The target is an anti-sigma factor antagonist from Thermomonospora.

Target sequence: MRKVLTNEPQLDIATEAAADTNGWVIIRATGELDLATAPRLLEHVTGLTEDHRCPHVVLDLADLGFCDSTGLGTLITLHKRMQAAAGVLVLAGLTGQPLDLLARTGMDRRLALAADVAAATARSA

Starting minibinder sequence: GEKEREKGIGEAAKAYNKAAPVLPKEERKELLSLVLQLIFIITKLKPKKMIKFFKKLIKLINKMKNAKPKDREAVLNELEELIIEVFHADFDAN

All structures and binding outcomes here come from computation, and none has been measured.

Would K44N with F87Y be expected to help or hurt the interaction with the target?

Hurt, so the starting design remains the current lead. On binder helix 2, K44 hydrogen-bonds to the target's T77 and G73 backbone, while the shorter asparagine makes no lasting contact. On helix 4, Y87 keeps the phenylalanine's packing against target S69, L72, I76 and T105 and adds a hydrogen bond to the S69 backbone. Either the lost reach or the cost of burying a hydroxyl could be responsible.

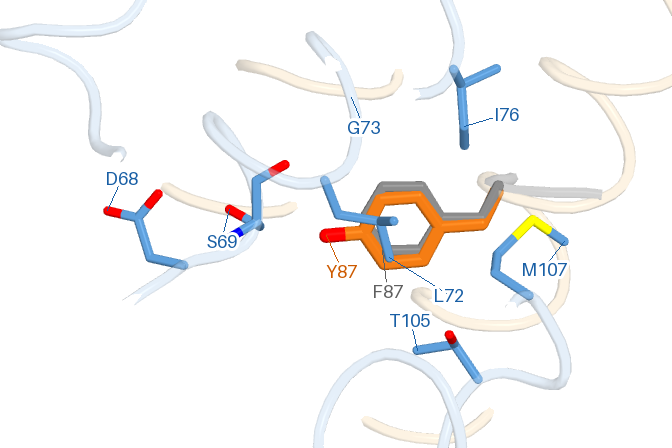
F87Y beside target S69, L72, I76 and T105, with the old side chain gray, the new one orange and target residues blue. Each close-up shows one of several predicted models, with close polar atoms joined by dashes; the text goes by what most predictions agree on, which may be fewer bonds.

In the computational model, do I84S and H88T tighten or loosen the complex?

They loosen it greatly and are dropped. Binder I84 rests against target T105, while binder H88 lies against G106, M107 and R110 and hydrogen-bonds to R110 and the T105 backbone. Serine and threonine only graze this patch, probably because they are too short, and a new bond from binder Q37 to the target's S69 backbone does not compensate.

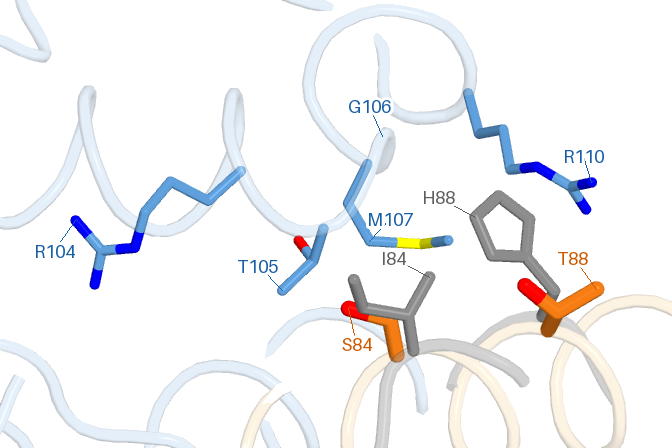
I84S and H88T with target R104, T105, M107 and R110.

Please excuse the basic question, but what do F40Y and F91I do to predicted affinity?

They leave it about where it is, and the lead stays. Binder Y40 touches target L35 and T70 as phenylalanine does, and I91 keeps the contacts with target I76, H79, M107, R110 and L111. That largely hydrophobic patch appears to accept a nonpolar side chain without an aromatic ring.

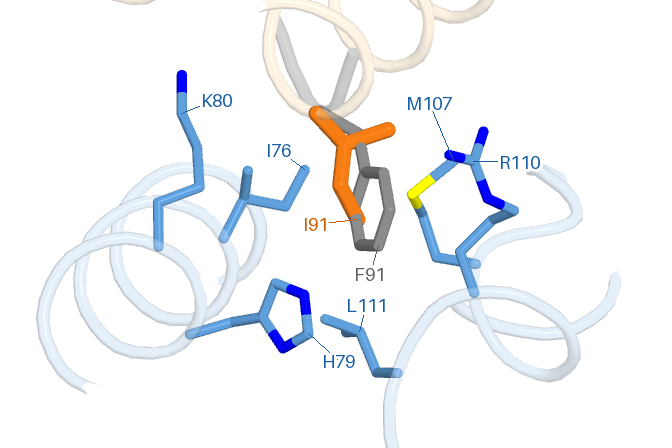
F91I among target I76, H79, M107, R110 and L111.

What is the computed verdict on I84V with D90L: tighter, looser, or the same binding?

Looser, so neither is kept. Binder V84 still meets target T105. Leucine at 90 keeps the backbone hydrogen bond to target K80 and leans on I76, but cannot form aspartate's salt bridge to K80. Binder K44 also loses its hydrogen bonds, and F91 leaves target M107 while gaining a backbone bond to K80. The cost may be spread across these changes.

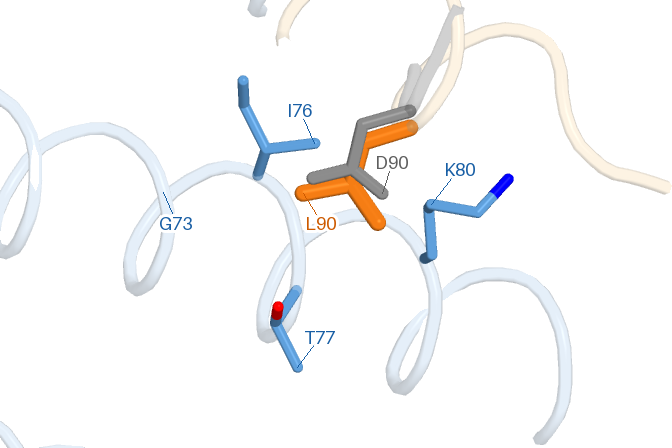
D90L near target G73, I76, T77 and K80.

Does the I84T, F91P mutant enhance predicted binding?

No, it reduces it sharply and is discarded. The model cannot place this mutant on the target reliably, so its contacts are unknown. In the lead, I84 touches target T105 and F91 occupies the patch around target I76 and M107. Proline plausibly disrupts helix 4 and covers less of that patch, though the more polar threonine may contribute.

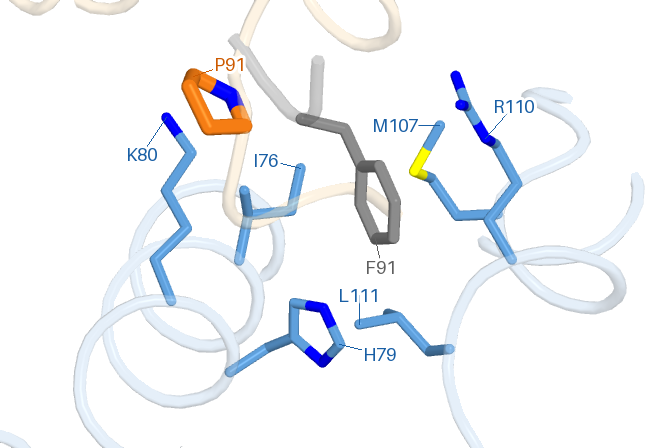
F91P laid onto the earlier design's pose, with target I76, H79, M107 and R110.

I need a binder predicted to be at least as good as the current lead. Does I41N with A93E clear that bar?

Yes, and surpasses it, becoming the new lead. Locally, little changes: binder residue 41 only brushes the target around S69 either way, and E93, in the terminal loop, keeps alanine's backbone bond to target K80. Elsewhere, binder L34 gains packing and binder E80 a salt bridge with target R2, and D90 settles against target I76. A negative charge near K80 may help, but neither substitution is tested alone.

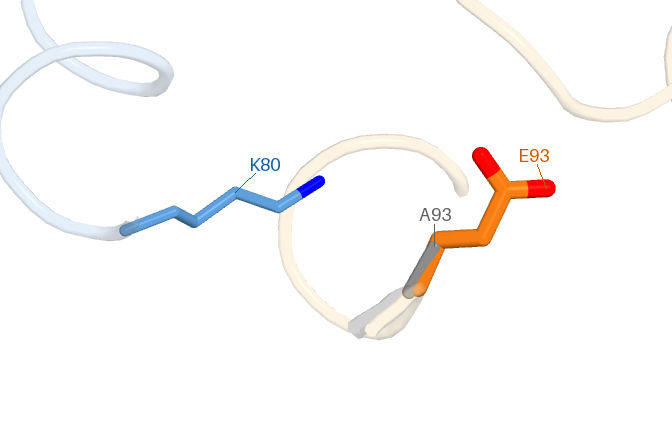
A93E next to target K80.

Would N41H with F87L help or hurt the modelled interaction?

Help, and both enter the lead. Where asparagine hardly reaches the target, binder H41 sits against S69 and hydrogen-bonds to its side chain and backbone. The smaller L87 keeps target I76 and T105 but gives up S69 and L72, and binder Q37 and D90 lose some packing. The new bonds may outweigh these losses, or leucine may simply fit better.

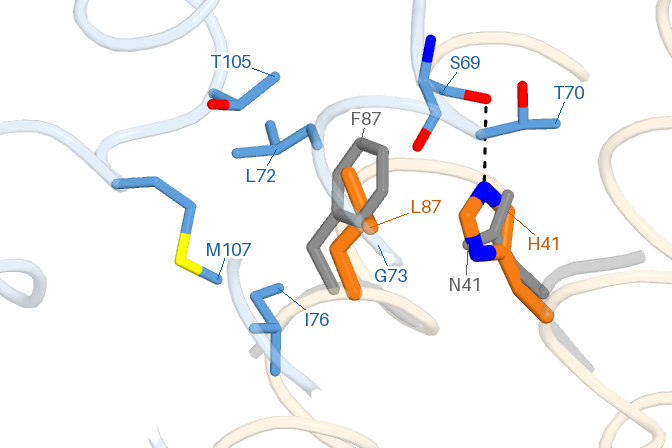
N41H and F87L with target S69, L72, I76 and T105.

In the model, do L34P and F91M tighten or loosen the complex?

They loosen it, and the lead is unchanged. Binder M91 touches the same target residues as phenylalanine, and position 34 has no stable contact in either this lead or the mutant. Beyond binder H88 losing its packing against target R110, the contacts explain little. Proline inside helix 2 is a reasonable suspect, since it lacks the amide hydrogen that helical bonding needs.

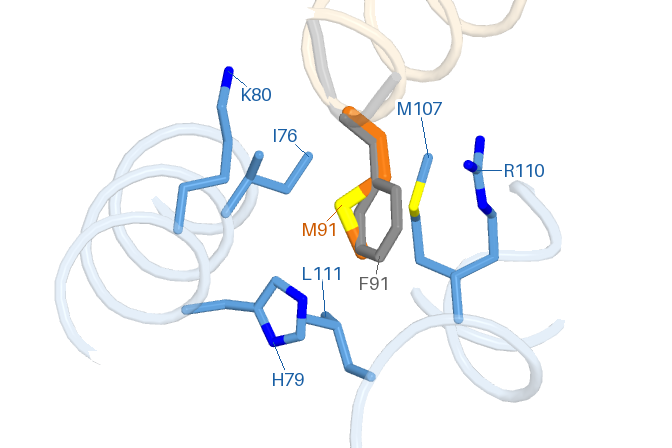
F91M among target I76, H79, M107, R110 and L111.

A basic question, perhaps, but what do D90Q and D92Q do to computed affinity?

They reduce it greatly and are not kept. The binder's D90 and D92 form salt bridges with target K80 and R110 respectively, and neutral glutamines remove both. Q90 instead touches target I76 and bonds to G73 and T77, which binder K44 releases, while Q92 scarcely meets the target. Binder I84 also slips off target T105. Losing both acids probably suits this positively charged surface poorly.

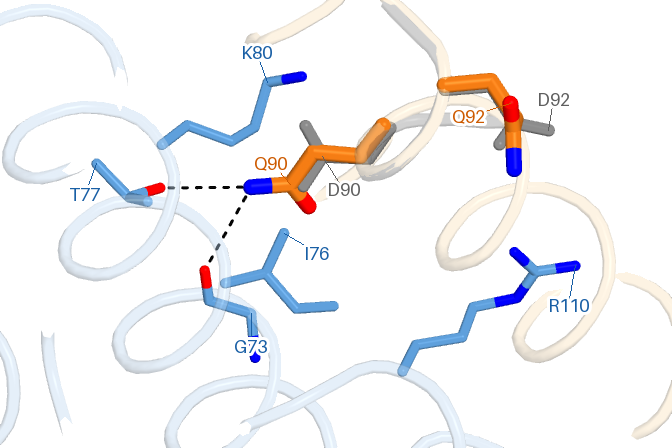
D90Q and D92Q with target G73, T77, K80 and R110.

What is the verdict on E80S with H88F: tighter, looser, or the same predicted binding?

Much looser, so the lead holds. Binder position 80 has no persistent contact in this lead or the mutant. F88 lies against target T105, G106, M107 and R110, but cannot make histidine's hydrogen bonds to R110 and the T105 backbone, and binder L87 loses touch with T105. This suggests that packing cannot replace polar bonding at 88.

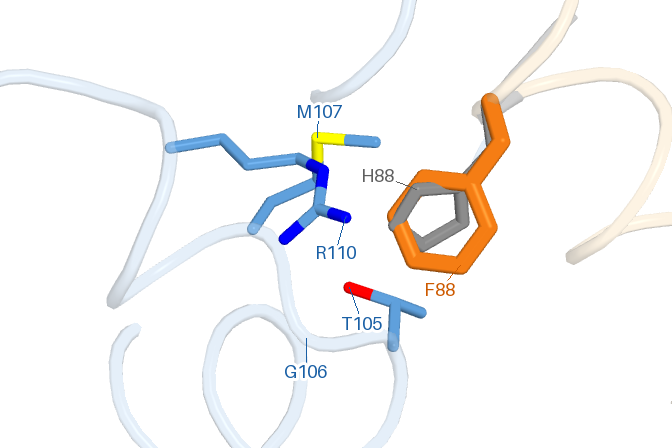
H88F beside target T105, G106, M107 and R110.

Does the E73A, L79F mutant enhance binding in the model?

No, predicted binding is essentially unaltered, and neither substitution is adopted. Both positions lie on binder helix 4, and neither holds a contact with the target before or after, which probably explains the indifference.

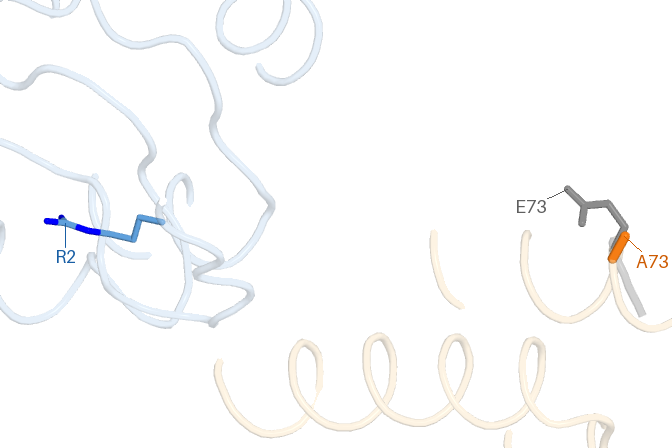
The binder's E73A with target R2.

I need predicted binding that at least matches the current lead. Does D90S with E93R deliver it?

No, it falls far short and is set aside. Binder S90 keeps the backbone bond to target K80 but loses the salt bridge. R93 gives up its own backbone bond and puts a positive charge near that lysine, so repulsion likely replaces attraction. The binder also loses K44's hydrogen bonds and L87's contact with target T105.

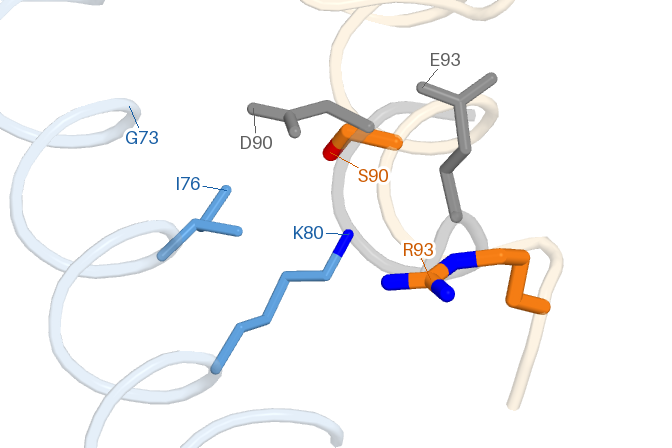
D90S and E93R with target G73, I76 and K80.

Would S33N with H41N be predicted to help or hurt the interaction?

Help, and this mutant becomes the current lead. Binder position 33, on helix 2, makes no regular target contact with either residue. The restored N41 loses histidine's packing but keeps the hydrogen bonds to target S69, which the earlier N41 did not make. Binder Q37 gains contacts with target D68 and T70 and a bond to the S69 backbone. Helix 2 may sit better in this sequence, though the credit cannot be divided.

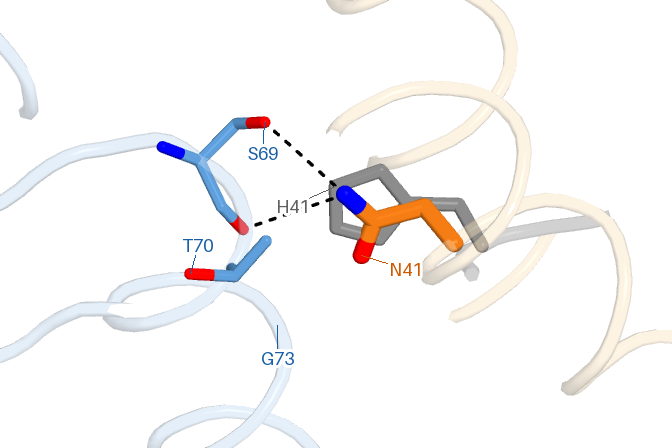
H41N near target S69, T70 and G73.

Do Q37L and D90S tighten or loosen the computed complex?

They loosen it markedly, and both are dropped. Binder Q37 touches target D68 and T70 and hydrogen-bonds to S69, whereas leucine, with no polar side-chain group, retains only T70. Binder S90 again forfeits the salt bridge to target K80, and binder K44, L87 and H88 also shed contacts. Weakening polar anchors on both helices at once may explain the size of the fall.

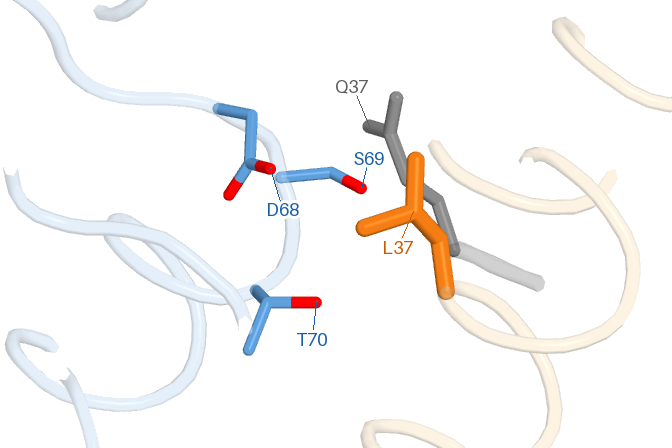
Q37L beside target D68, S69 and T70.

Forgive another simple question, but what do F40D and H88N do to expected affinity?

They leave it much the same, so the lead stands. Binder N88 preserves histidine's hydrogen bonds to target R110 and the T105 backbone, which may be what matters there. D40 largely abandons phenylalanine's packing against target L35 and T70, and binder Q37 and K44 lose T70 and T77 respectively. New contacts from binder L34, Q37 and E73 to the target's M1 and R2 could offset this.

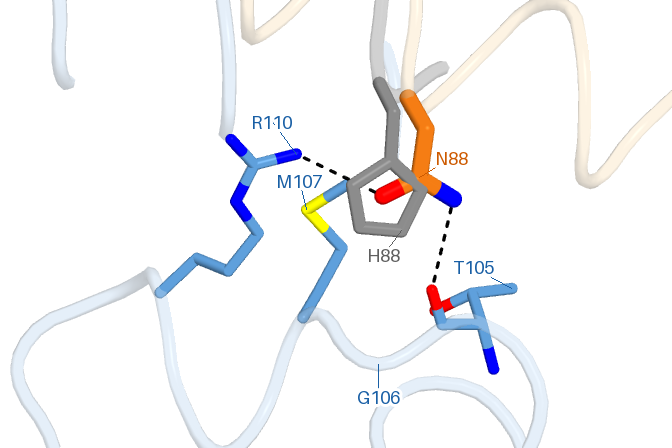
H88N with target T105, G106, M107 and R110.

What is the model's verdict on D90N with F91L: tighter, looser, or the same binding?

About the same, and the lead is retained. Binder N90 trades the salt bridge with target K80 for a hydrogen bond, keeps its backbone bond and touches I76. L91 holds target I76, M107 and R110 but loses H79 and L111. Binder K44's hydrogen bonds and L87's contact with target T105 also disappear, suggesting that neither these nor the charge at 90 is indispensable.

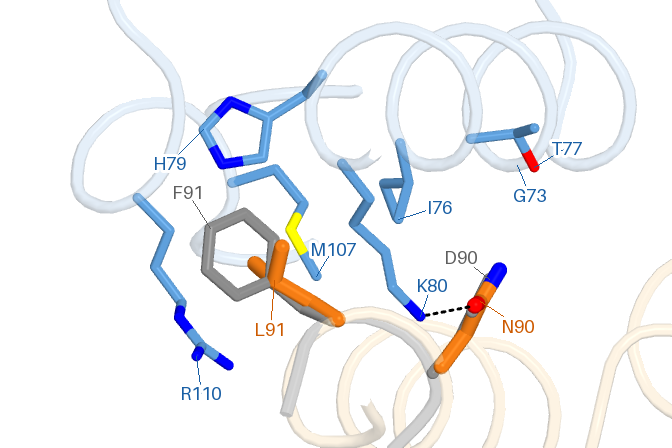
D90N and F91L with target I76, H79, K80, M107 and R110.

Does the Q37N, H88D mutant enhance modelled binding?

No, it reduces it and is not carried forward. Binder N37 hydrogen-bonds to target S69 and T70 but lacks glutamine's packing. D88 forms a salt bridge with target R110 while losing M107 and the bond to the T105 backbone. Binder I83 gains contact with target S69, but F40 leaves target L35 and N41 loses its bond to the S69 side chain. The new contacts apparently do not repay the losses.

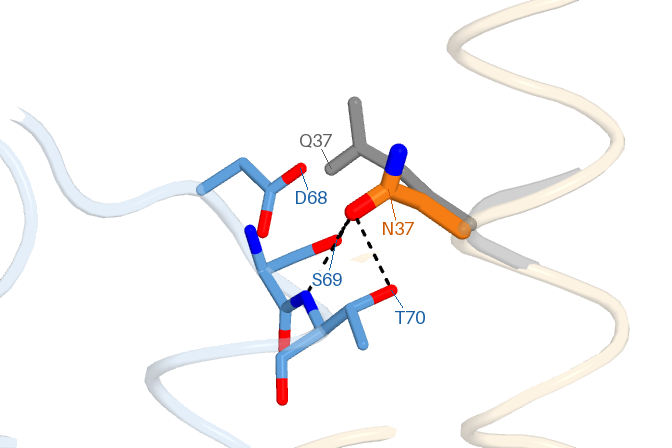
Q37N beside target D68, S69 and T70.

Which design comes out best overall?

The lead formed by S33N and H41N, which is predicted to bind far better than the start. Its net substitutions are S33N, I41N, F87L and A93E.

Final sequence: GEKEREKGIGEAAKAYNKAAPVLPKEERKELLNLVLQLIFNITKLKPKKMIKFFKKLIKLINKMKNAKPKDREAVLNELEELIIEVLHADFDEN

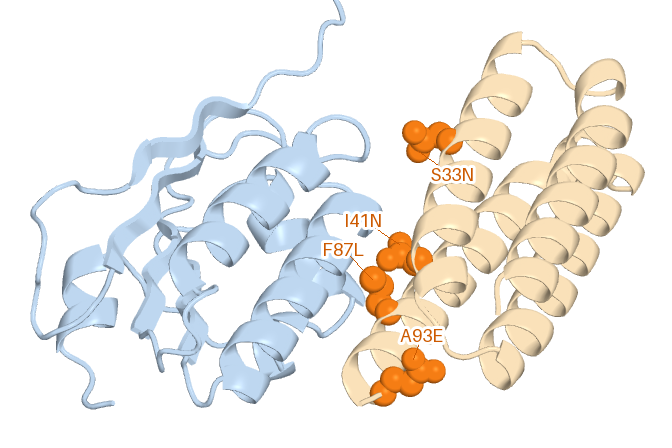
The whole final complex, with the target pale blue, the binder pale orange and side chains that differ from the start as orange spheres.

What does this target want from a binder?

On binder helix 2, the predictions favor hydrogen-bonding side chains facing target S69: glutamine at 37 and asparagine or histidine at 41. Binder F40 and K44 add contacts, though some mutants lose these without a net penalty.

On helix 4, they favor hydrophobic residues against target L72, I76, T105 and M107: isoleucine at 84, leucine at 87, and phenylalanine at 91, where isoleucine and leucine also appear acceptable. Binder position 88 does best with histidine or asparagine, which bond to both target R110 and the T105 backbone. Toward target K80 and R110, the favored binder is acidic at 90, 92 and 93, with asparagine tolerated at 90.

Because the substitutions come in pairs, each preference is an inference. With that caution, the predictions argue against prolines within the helices, small polar residues at 84, leucine at 37, losing the backbone bond from 88 to target T105, neutralizing 90 and 92 together, and placing a positive charge beside target K80.